The site on NosL, a copper chaperone from Cytophagales, poses a problem of mixed chemistry. It is built mostly from loops, where acidic side chains, an arginine, aromatic rings and exposed backbone lie close together. A nanobody has to cover the greasy parts without burying a charge that has no partner.

Target: MKYPINLSIFILIFLFSCTPKPQPINYGEDGCHYCKMTIVDSRYAAEAVTSKSKVYKFDAVECLLNFINENGDTEFSLKLISPFDSEGLTSAESCVYLRTPELPSPMGEYLNGLSDHEFAEELQEKHGGEIYTWNELLKKFGSLPEMNIN

Starting nanobody: QVQLVESGGGLVQAGGSLRLSCAASESISSLDEVGWFRQAPGPEREFVATIIIKIDLIYYRNSVKGRFTISRDNAKNTVYLQMNNMKPEDTAVYYCAAYRRRPGPGGRREIYWGQGTQVTVSS

Structure prediction before any mutation:
């Protein structure tokens, strides 16, 4: 009788501890794992979690993209954005990405993640630029056209 | 280096109003963006409001929309934050931030901070 109850408890505890989990970004204190700058602005922040539960934090979507491209053999369980237009971390795949010289970004690619797709289209209509999906950025980021900034 | 000086902080009753000022050492028109952040007791500094200068785009944190108004006076090199209907959760040190980046692709932006001004909202 003693073993079956104890075994069930151990199994439940073990299963919960294997799930990769995101961590909150401590703005003003945490550093970007790619560019080493302090993460201060929630409108641009990003995070990656590996299948082994290691957490990497970034001050820009560009830094996350560069990190993924340089770590092609790493399996990422979560790729998260703190979007320009909403508070908190959300899936990078659920956002769209407006690239326009009219909206500066921390690392100079003018890349802005937005959770509201209609708002992104409104900004594009008013200020120009291109809208990308996450999957398009994964394929294209290293080869995006140079942007004129005059 | 851009220098920023905040003023206008103080004690206010819940439901009251304050106006913060941020005086810049150089023309607002030479900056990419100017805005306000705040830090309550605790570790996290949070975005409040900003103006993207070139396109005059104003954006607010959701919890302050409709209560706070950011504006600028280019002749005075000053950005304002008008805070109305204030709540105890607005209590924080408020920081002005200015962004500038070098021309050209791949240019990193630099962030300049003021020293902060204390705002306290009592019940």
């Amino acid at each position: 009788m003693k073993y079956p109850i104890n075994l069930s408890i151990f199994i439940l505890i073990f299963l919960f501890s294997c799930t990769p989990k995101p961590q909150p970004i401590n703005y003003g204190e945490d550093g970007c794992h790619y560019c080493k700058m302090t993460i201060v602005d929630s409108r641009y922040a990003a995070e990656a979690v590996t299948s082994k539960s290691k957490v990497y934090k970034f001050d820009a979507v560009e830094c996350l993209l560069n990190f993924i491209n340089e770590n092609g053999d790493t399996e990422f369980s979560l790729k998260l954005i703190s979007p320009f237009d909403s508070e908190g971390l959300t899936s990078a795949e659920s956002c769209v990405y407006l690239r326009t010289p009219e909206l500066p970004s921390p690392m100079g690619e003018y890349l802005n993640g937005l959770s509201d797709h209609e708002f992104a289209e409104e900004l594009q209509e008013k200020h120009g630029g291109e809208i990308y999906t996450w999957n398009e950025l994964l394929k294209k980021f290293g080869s995006l056209p140079e942007m004129n900034i005059n | 280096q851009v220098q920023l000086v905040e003023s206008g902080g103080g004690l206010v009753q819940a439901g009251g109003s304050l106006r913060l000022s941020c005086a810049a050492s150089e023309s607002i028109s030479s900056l990419d963006e100017v805005g306000w952040f705040r830090q309550a007791p605790g570790p996290e500094r949070e975005f409040v409001a900003t103006i993207i200068i070139k396109i005059d785009l104003i954006y607010y944190r959701n919890s302050v929309k409709g209560r706070f108004t950011i504006s600028r006076d280019n002749a005075k090199n000053t950005v304002y934050l008008q805070m109305n209907n204030m709540k105890p959760e607005d209590t924080a040190v408020y920081y002005c931030a200015a962004y500038r980046r070098r021309p050209g692709p791949g240019g990193r932006r630099e962030i300049y901070w003021g020293q902060g001004t204390q705002v306290t909202v009592s019940s």

Every structure and binding effect here comes from computation, with nothing measured. Numbering runs sequentially along each chain, without an antibody scheme. Each candidate is made from and compared with the reference, the best design so far.

## Candidate 1: I55L and Y59L

In the binder's CDR2, I55 rests against target E102 and H127. Y59 lies on target F84, D85 and F119 and hydrogen-bonds to the D85 backbone. What do two leucines do here?

Result: The pair is predicted to stabilize the complex and becomes the reference. L55 adds target L103 to its contacts, while L59 keeps only F84. Binder I52 now reaches target F84 and L103, and binder R61 loses its salt bridge to target E87. Closer nonpolar packing may outweigh the lost polar bonds.

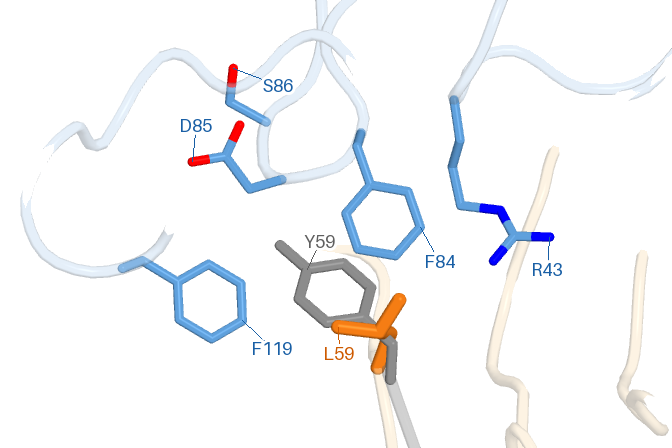
Y59L beside target F84, D85 and F119, with the old side chain gray, the new one orange and target residues blue. Here and below, any dashes link polar atoms that lie close in one sampled model; some don't hold up in repeat predictions, and the text doesn't count them.

## Candidate 2: L55E

Binder L55 sits against target E102, L103 and H127. How does a carboxylate fare there?

Result: A large predicted loss, with no reliable placement of the nanobody. The glutamate probably repels target E102 and makes a poor partner for L103.

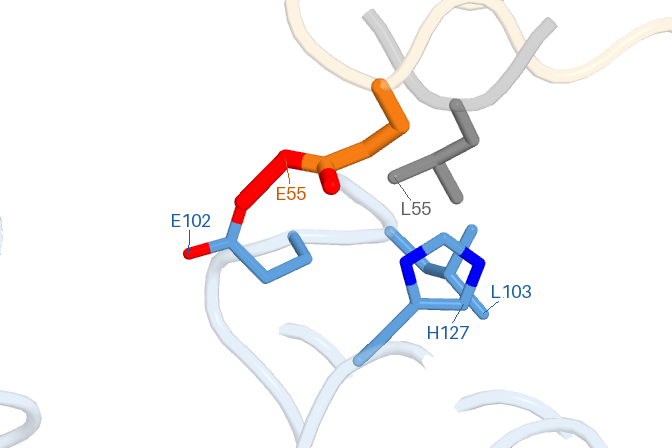
L55E with target E102, L103 and H127.

## Candidate 3: R102F and R108H

In CDR3, R102 has no lasting target contact, while R108 lies along target M37 and M107. What follows when both arginines become rings?

Result: Binding is predicted to diminish sharply. Neither new residue holds a contact. Histidine may be too short to reach the methionines, though R102F could share the blame.

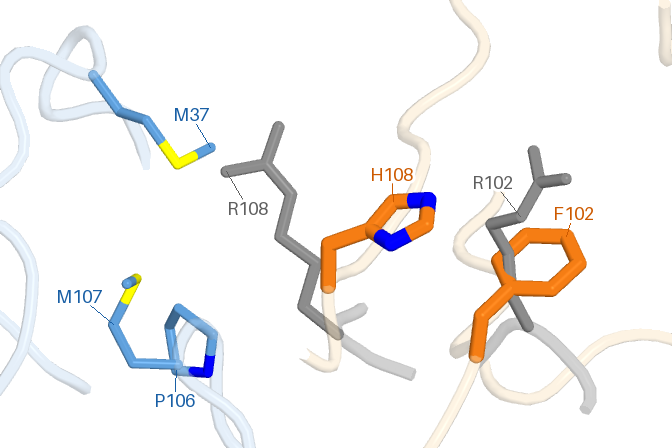
R108H and R102F with target M37, P106 and M107.

## Candidate 4: I52Y

CDR2 residue I52 packs against target F84 and L103. Does a tyrosine suit this spot?

Result: A predicted gain, and the new reference. Y52 keeps that packing and hydrogen-bonds to target R43 and Y44. Binder R101 also moves from target Y110 to P101 and P104. The likely advantage is that ring and hydroxyl serve the greasy and polar parts of the site at once.

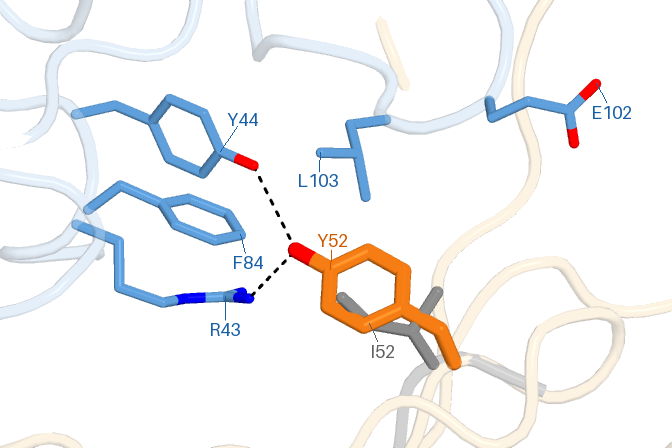
I52Y among target R43, Y44, F84, E102 and L103.

## Candidate 5: R109A and I111L

CDR3 residue R109 forms a salt bridge with target D41, lies along P104 to P106 and bonds backbone to backbone with P106, but sits near the like charge of R43. Binder I111 only grazes target V40. What is the balance?

Result: The mutations are predicted to destabilize the complex. A109 merely brushes target S105 and P106, and L111 still grazes V40. The arginine's contacts seem worth more than relief from repulsion.

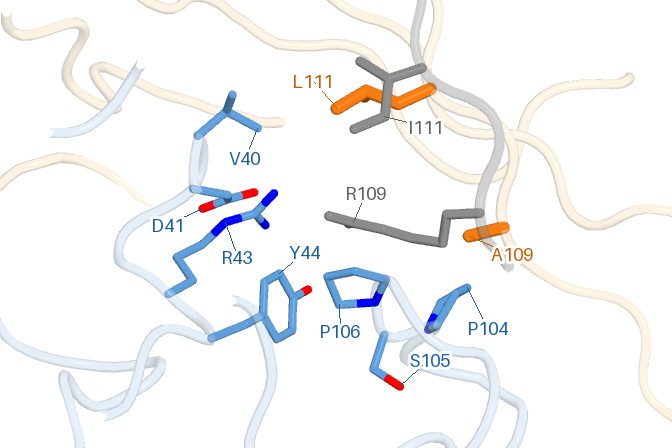
R109A and I111L with target V40, D41, R43 and P104 to P106.

## Candidate 6: D32T and E33Q

In CDR1, D32 lightly touches target P104, and E33 forms a salt bridge with target R43. What happens with neutral polar side chains?

Result: The predicted loss is large, and no dependable pose emerges. Removing the counter-charge to R43 is the likeliest cause, although D32T is not tested separately.

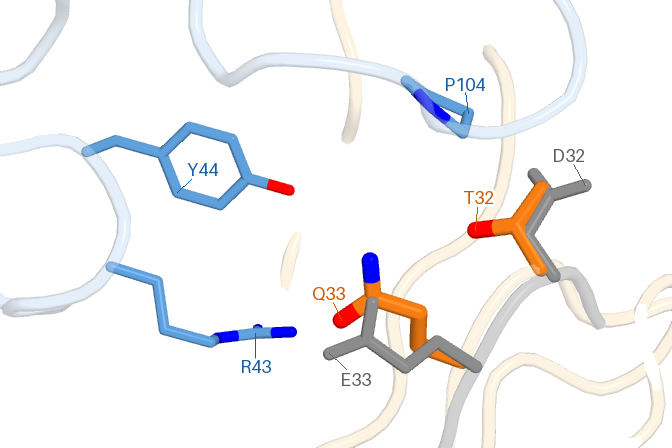
E33Q and D32T laid onto the reference pose, with target R43, Y44 and P104.

## Candidate 7: Y99D and R109L

CDR3 residues Y99 and R109 both engage target D41, by a hydrogen bond and a salt bridge respectively. How do aspartate and leucine compare?

Result: They are predicted to destabilize the complex severely, leaving its geometry uncertain. Target D41 would lose these partners and presumably face another negative charge.

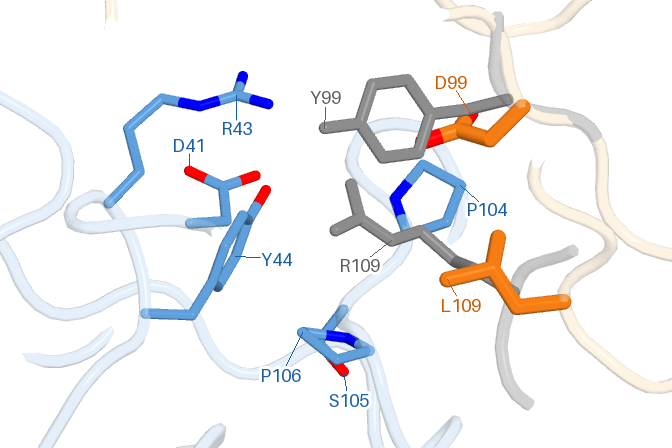
R109L and Y99D laid onto the reference pose, with target D41, R43 and P104 to P106.

## Candidate 8: L55W and P103T

Binder L55 now contacts target E102 and H127, and CDR3 residue P103 skims target I149. What comes of a larger ring at one position and a freer backbone at the other?

Result: A large predicted loss. W55 keeps the packing and bonds to the E102 backbone, but T103 holds no contact, and binder R101, G106 and R109 each lose an interaction. Losing the proline may loosen CDR3, or tryptophan's bulk may be responsible.

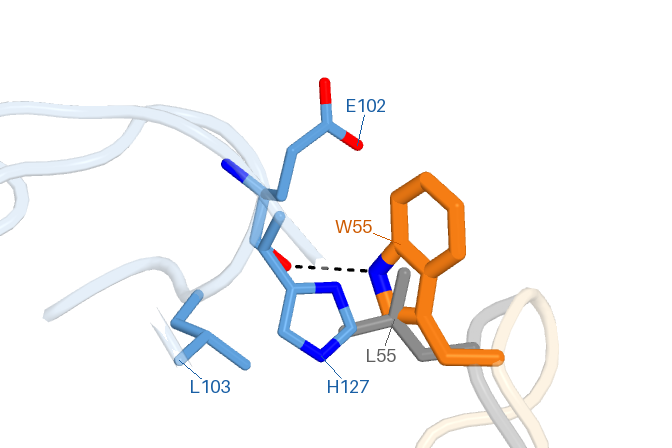
L55W with target E102, L103 and H127.

## Candidate 9: R100E and G107E

In CDR3, R100 has no stable target contact, and G107 bonds backbone to backbone with target G108. What do two glutamates bring?

Result: They are predicted to boost binding, and this candidate becomes the reference. E100 makes no lasting contact, and E107 only brushes target P106 to G108. Around them, binder R102 gains a salt bridge to target E102 and binder P103 a backbone hydrogen bond to target Y110, while binder R109 loses its bridge to target D41. The benefit looks indirect, perhaps a resettling of this arginine-rich loop.

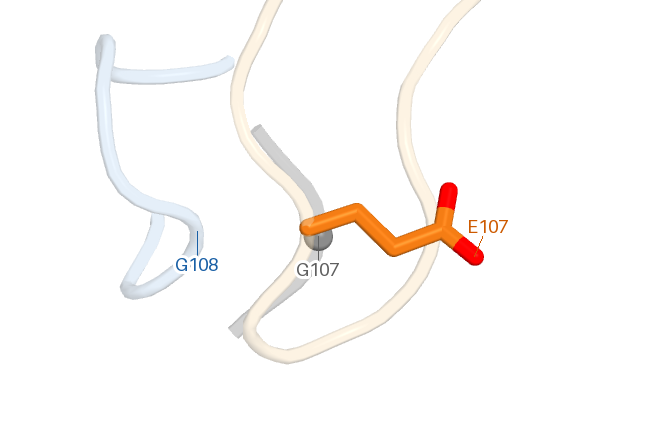
G107E beside target G108.

## Candidate 10: Y99L and P105S

Binder Y99 hydrogen-bonds to target D41, and CDR3 residue P105 lightly touches target G108. What if one hydroxyl goes and another appears?

Result: Predicted binding is essentially unchanged, so the reference stays. L99 only skims target D41 and R43, S105 bonds to target E109, and binder R102 leaves target E102 as binder R101 returns to target P101 and P104. Gains and losses may cancel.

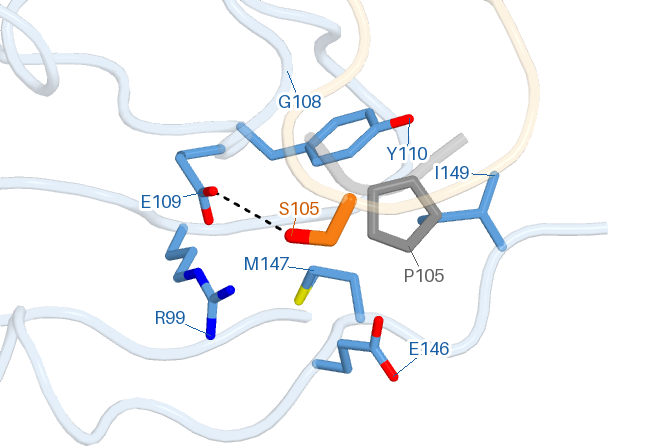
P105S with target G108, E109, Y110 and I149.

## Candidate 11: T50Y and P103K

CDR2 residue T50 grazes target R43, and the backbone of binder P103 bonds to target Y110. What do longer side chains do?

Result: Binding is predicted to diminish greatly. Y50 packs against R43, but K103 lacks the Y110 bond, and binder L59 loses target F119. Crowding near R43 or a reshaped CDR3 could each account for this.

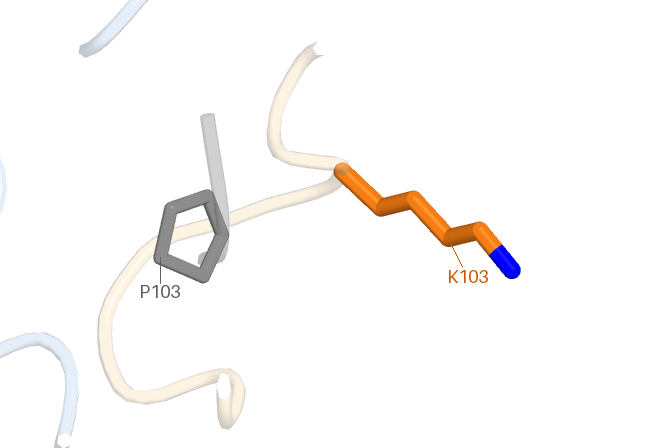
P103K, with the old binder laid onto the new pose.

## Candidate 12: E33W and P103I

Binder E33 pairs with target R43, and binder P103 bonds to target Y110. Can hydrophobic residues stand in?

Result: The pose shifts, with a large predicted loss. Neither replacement keeps a contact, and binder Y99 and R102 lose their polar partners. As with candidate 6, removing the acid opposite R43 is a plausible cause, though again it is not isolated.

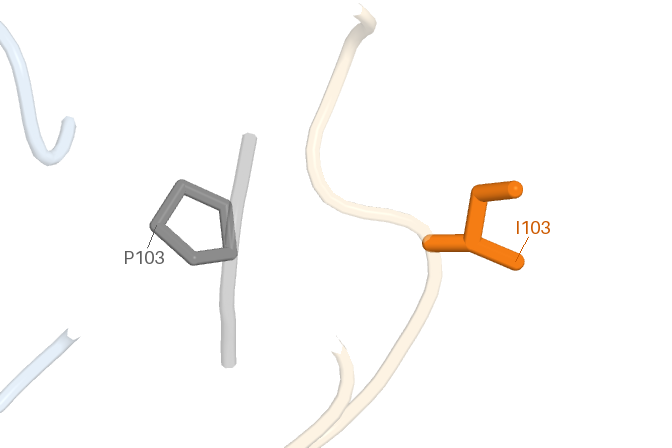
P103I, with the old binder laid onto the new pose.

## Candidate 13: L59Y

Binder L59 now packs against target F84 and F119. How does the original tyrosine behave in this setting?

Result: This single mutation is predicted to destabilize the complex strongly, and no trustworthy pose is found. With binder Y52 also on F84, there may be no room for another ring.

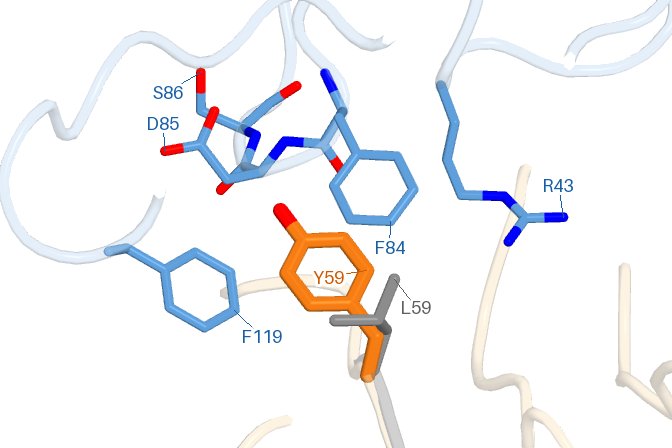
L59Y laid onto the reference pose, with target F84, D85 and F119.

## Candidate 14: P105L

Binder P105 makes only glancing contact with target G108. What difference does leucine make?

Result: The prediction hardly moves, and the reference stands. L105 packs against target I149, apparently too peripheral a contact to matter.

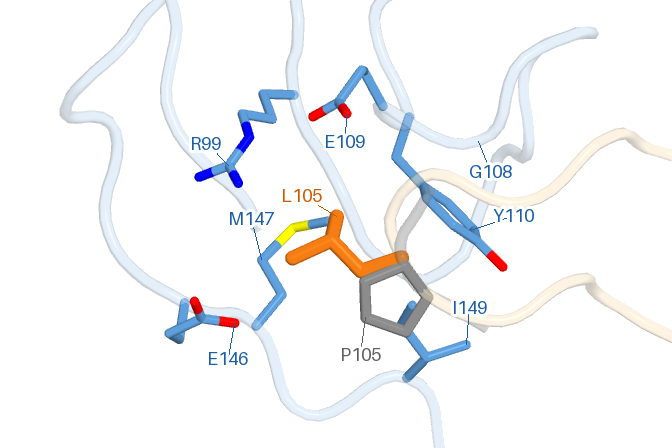
P105L with target G108, Y110, M147 and I149.

## Candidate 15: L57D and R102K

CDR2 residue L57 rests on target L123. Binder R102 lies against target P104 and forms a salt bridge with target E102. How do an acid and a shorter base perform?

Result: The predicted loss is large. D57 pairs with target K126 and bonds to H127, but K102 holds no contact, binder Y52 loses target Y44 and F84, and binder R45 loses its backbone bond to target Y27. The new polar bonds seem to come at the expense of the wider fit.

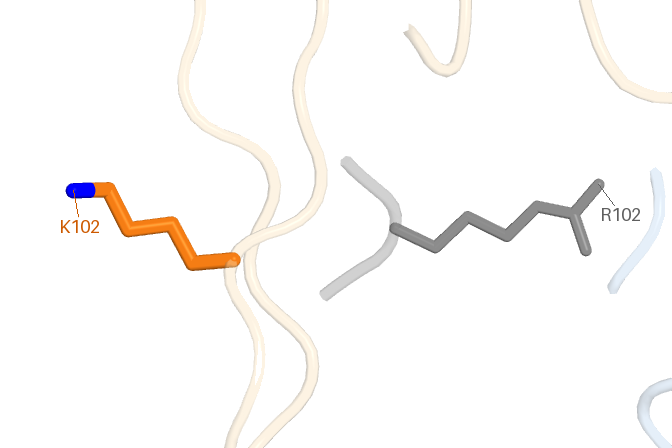
R102K, with the old binder laid onto the new pose.

## Candidate 16: Y99R and G104F

Binder Y99 bonds to target D41, while CDR3 residue G104 skims target G108 and I149. What do arginine and phenylalanine offer?

Result: They are predicted to diminish binding. R99 forms a salt bridge with D41 but approaches the positive R43, and F104 only grazes target Y110 and I149. Binder R102 loses target E102, and binder P103 loses Y110. Repulsion may offset the bridge, and replacing glycine may strain the loop.

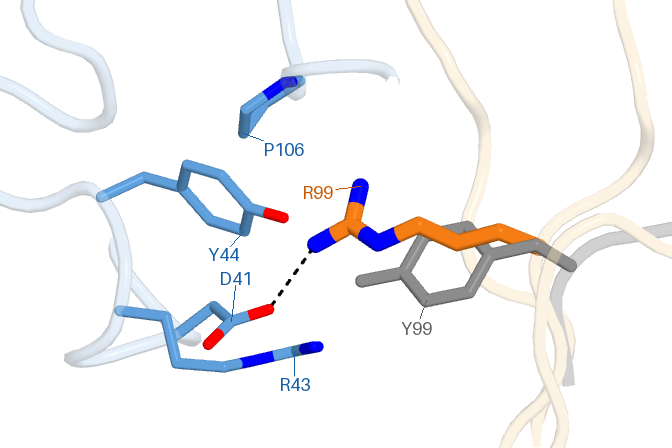
Y99R with target D41, R43, Y44 and P106.

## Candidate 17: L57G and L59E

Binder L57 covers target L123, and binder L59 covers target F84 and F119. What happens with glycine and glutamate in their place?

Result: A steep predicted loss, with no convincing pose. The likely cause is a hydrophobic patch partly uncovered and partly confronted with a charge.

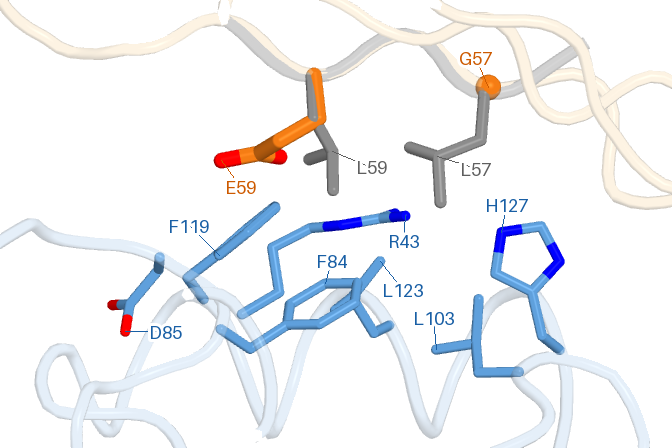
L59E and L57G laid onto the reference pose, with target F84, D85, F119 and L123.

## What this target wants

The best design overall is candidate 9, which carries I52Y, I55L, Y59L, R100E and G107E. Its modelled interface is confident, and it is predicted to bind far better than the start.

Final nanobody: QVQLVESGGGLVQAGGSLRLSCAASESISSLDEVGWFRQAPGPEREFVATIYIKLDLILYRNSVKGRFTISRDNAKNTVYLQMNNMKPEDTAVYYCAAYERRPGPGERREIYWGQGTQVTVSS

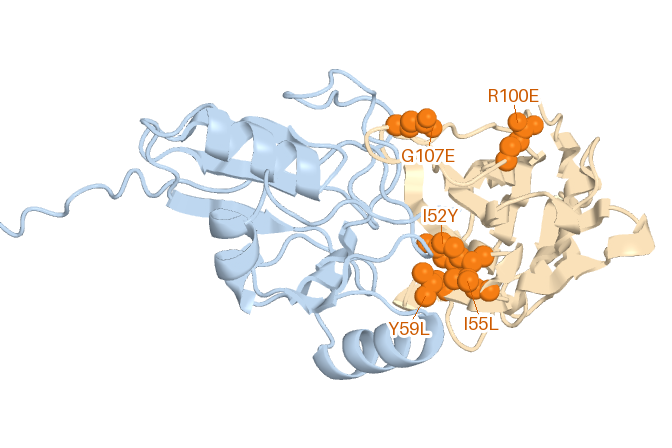
The final complex, with the target pale blue, the binder pale orange and the mutated side chains as orange spheres.

The predictions favor a CDR2 with leucines at 55, 57 and 59, covering target L103, L123, F84 and F119, and a tyrosine at 52 that also bonds to target R43 and Y44. They favor an acid at binder 33 opposite target R43, with framework F37, R45 and F47 resting at target D41, Y27 and R43, and framework R61 and N62 at target E87.

In CDR3 they favor keeping R102 by target E102, R108 on the target's methionines, R109 along target P106, and P103, though these positions change only in paired mutations. Glutamates at binder 100 and 107 are favored as a pair. Binder 105 tolerates change, and binder 99 accepts leucine alongside P105S, but neither charge fares well there in the pairs tried.

The predictions argue against acids in place of the CDR2 leucines, a tyrosine at binder 59, and removing the charge that faces target R43. A new hydrogen bond or salt bridge is no sure predicted gain when contacts elsewhere give way.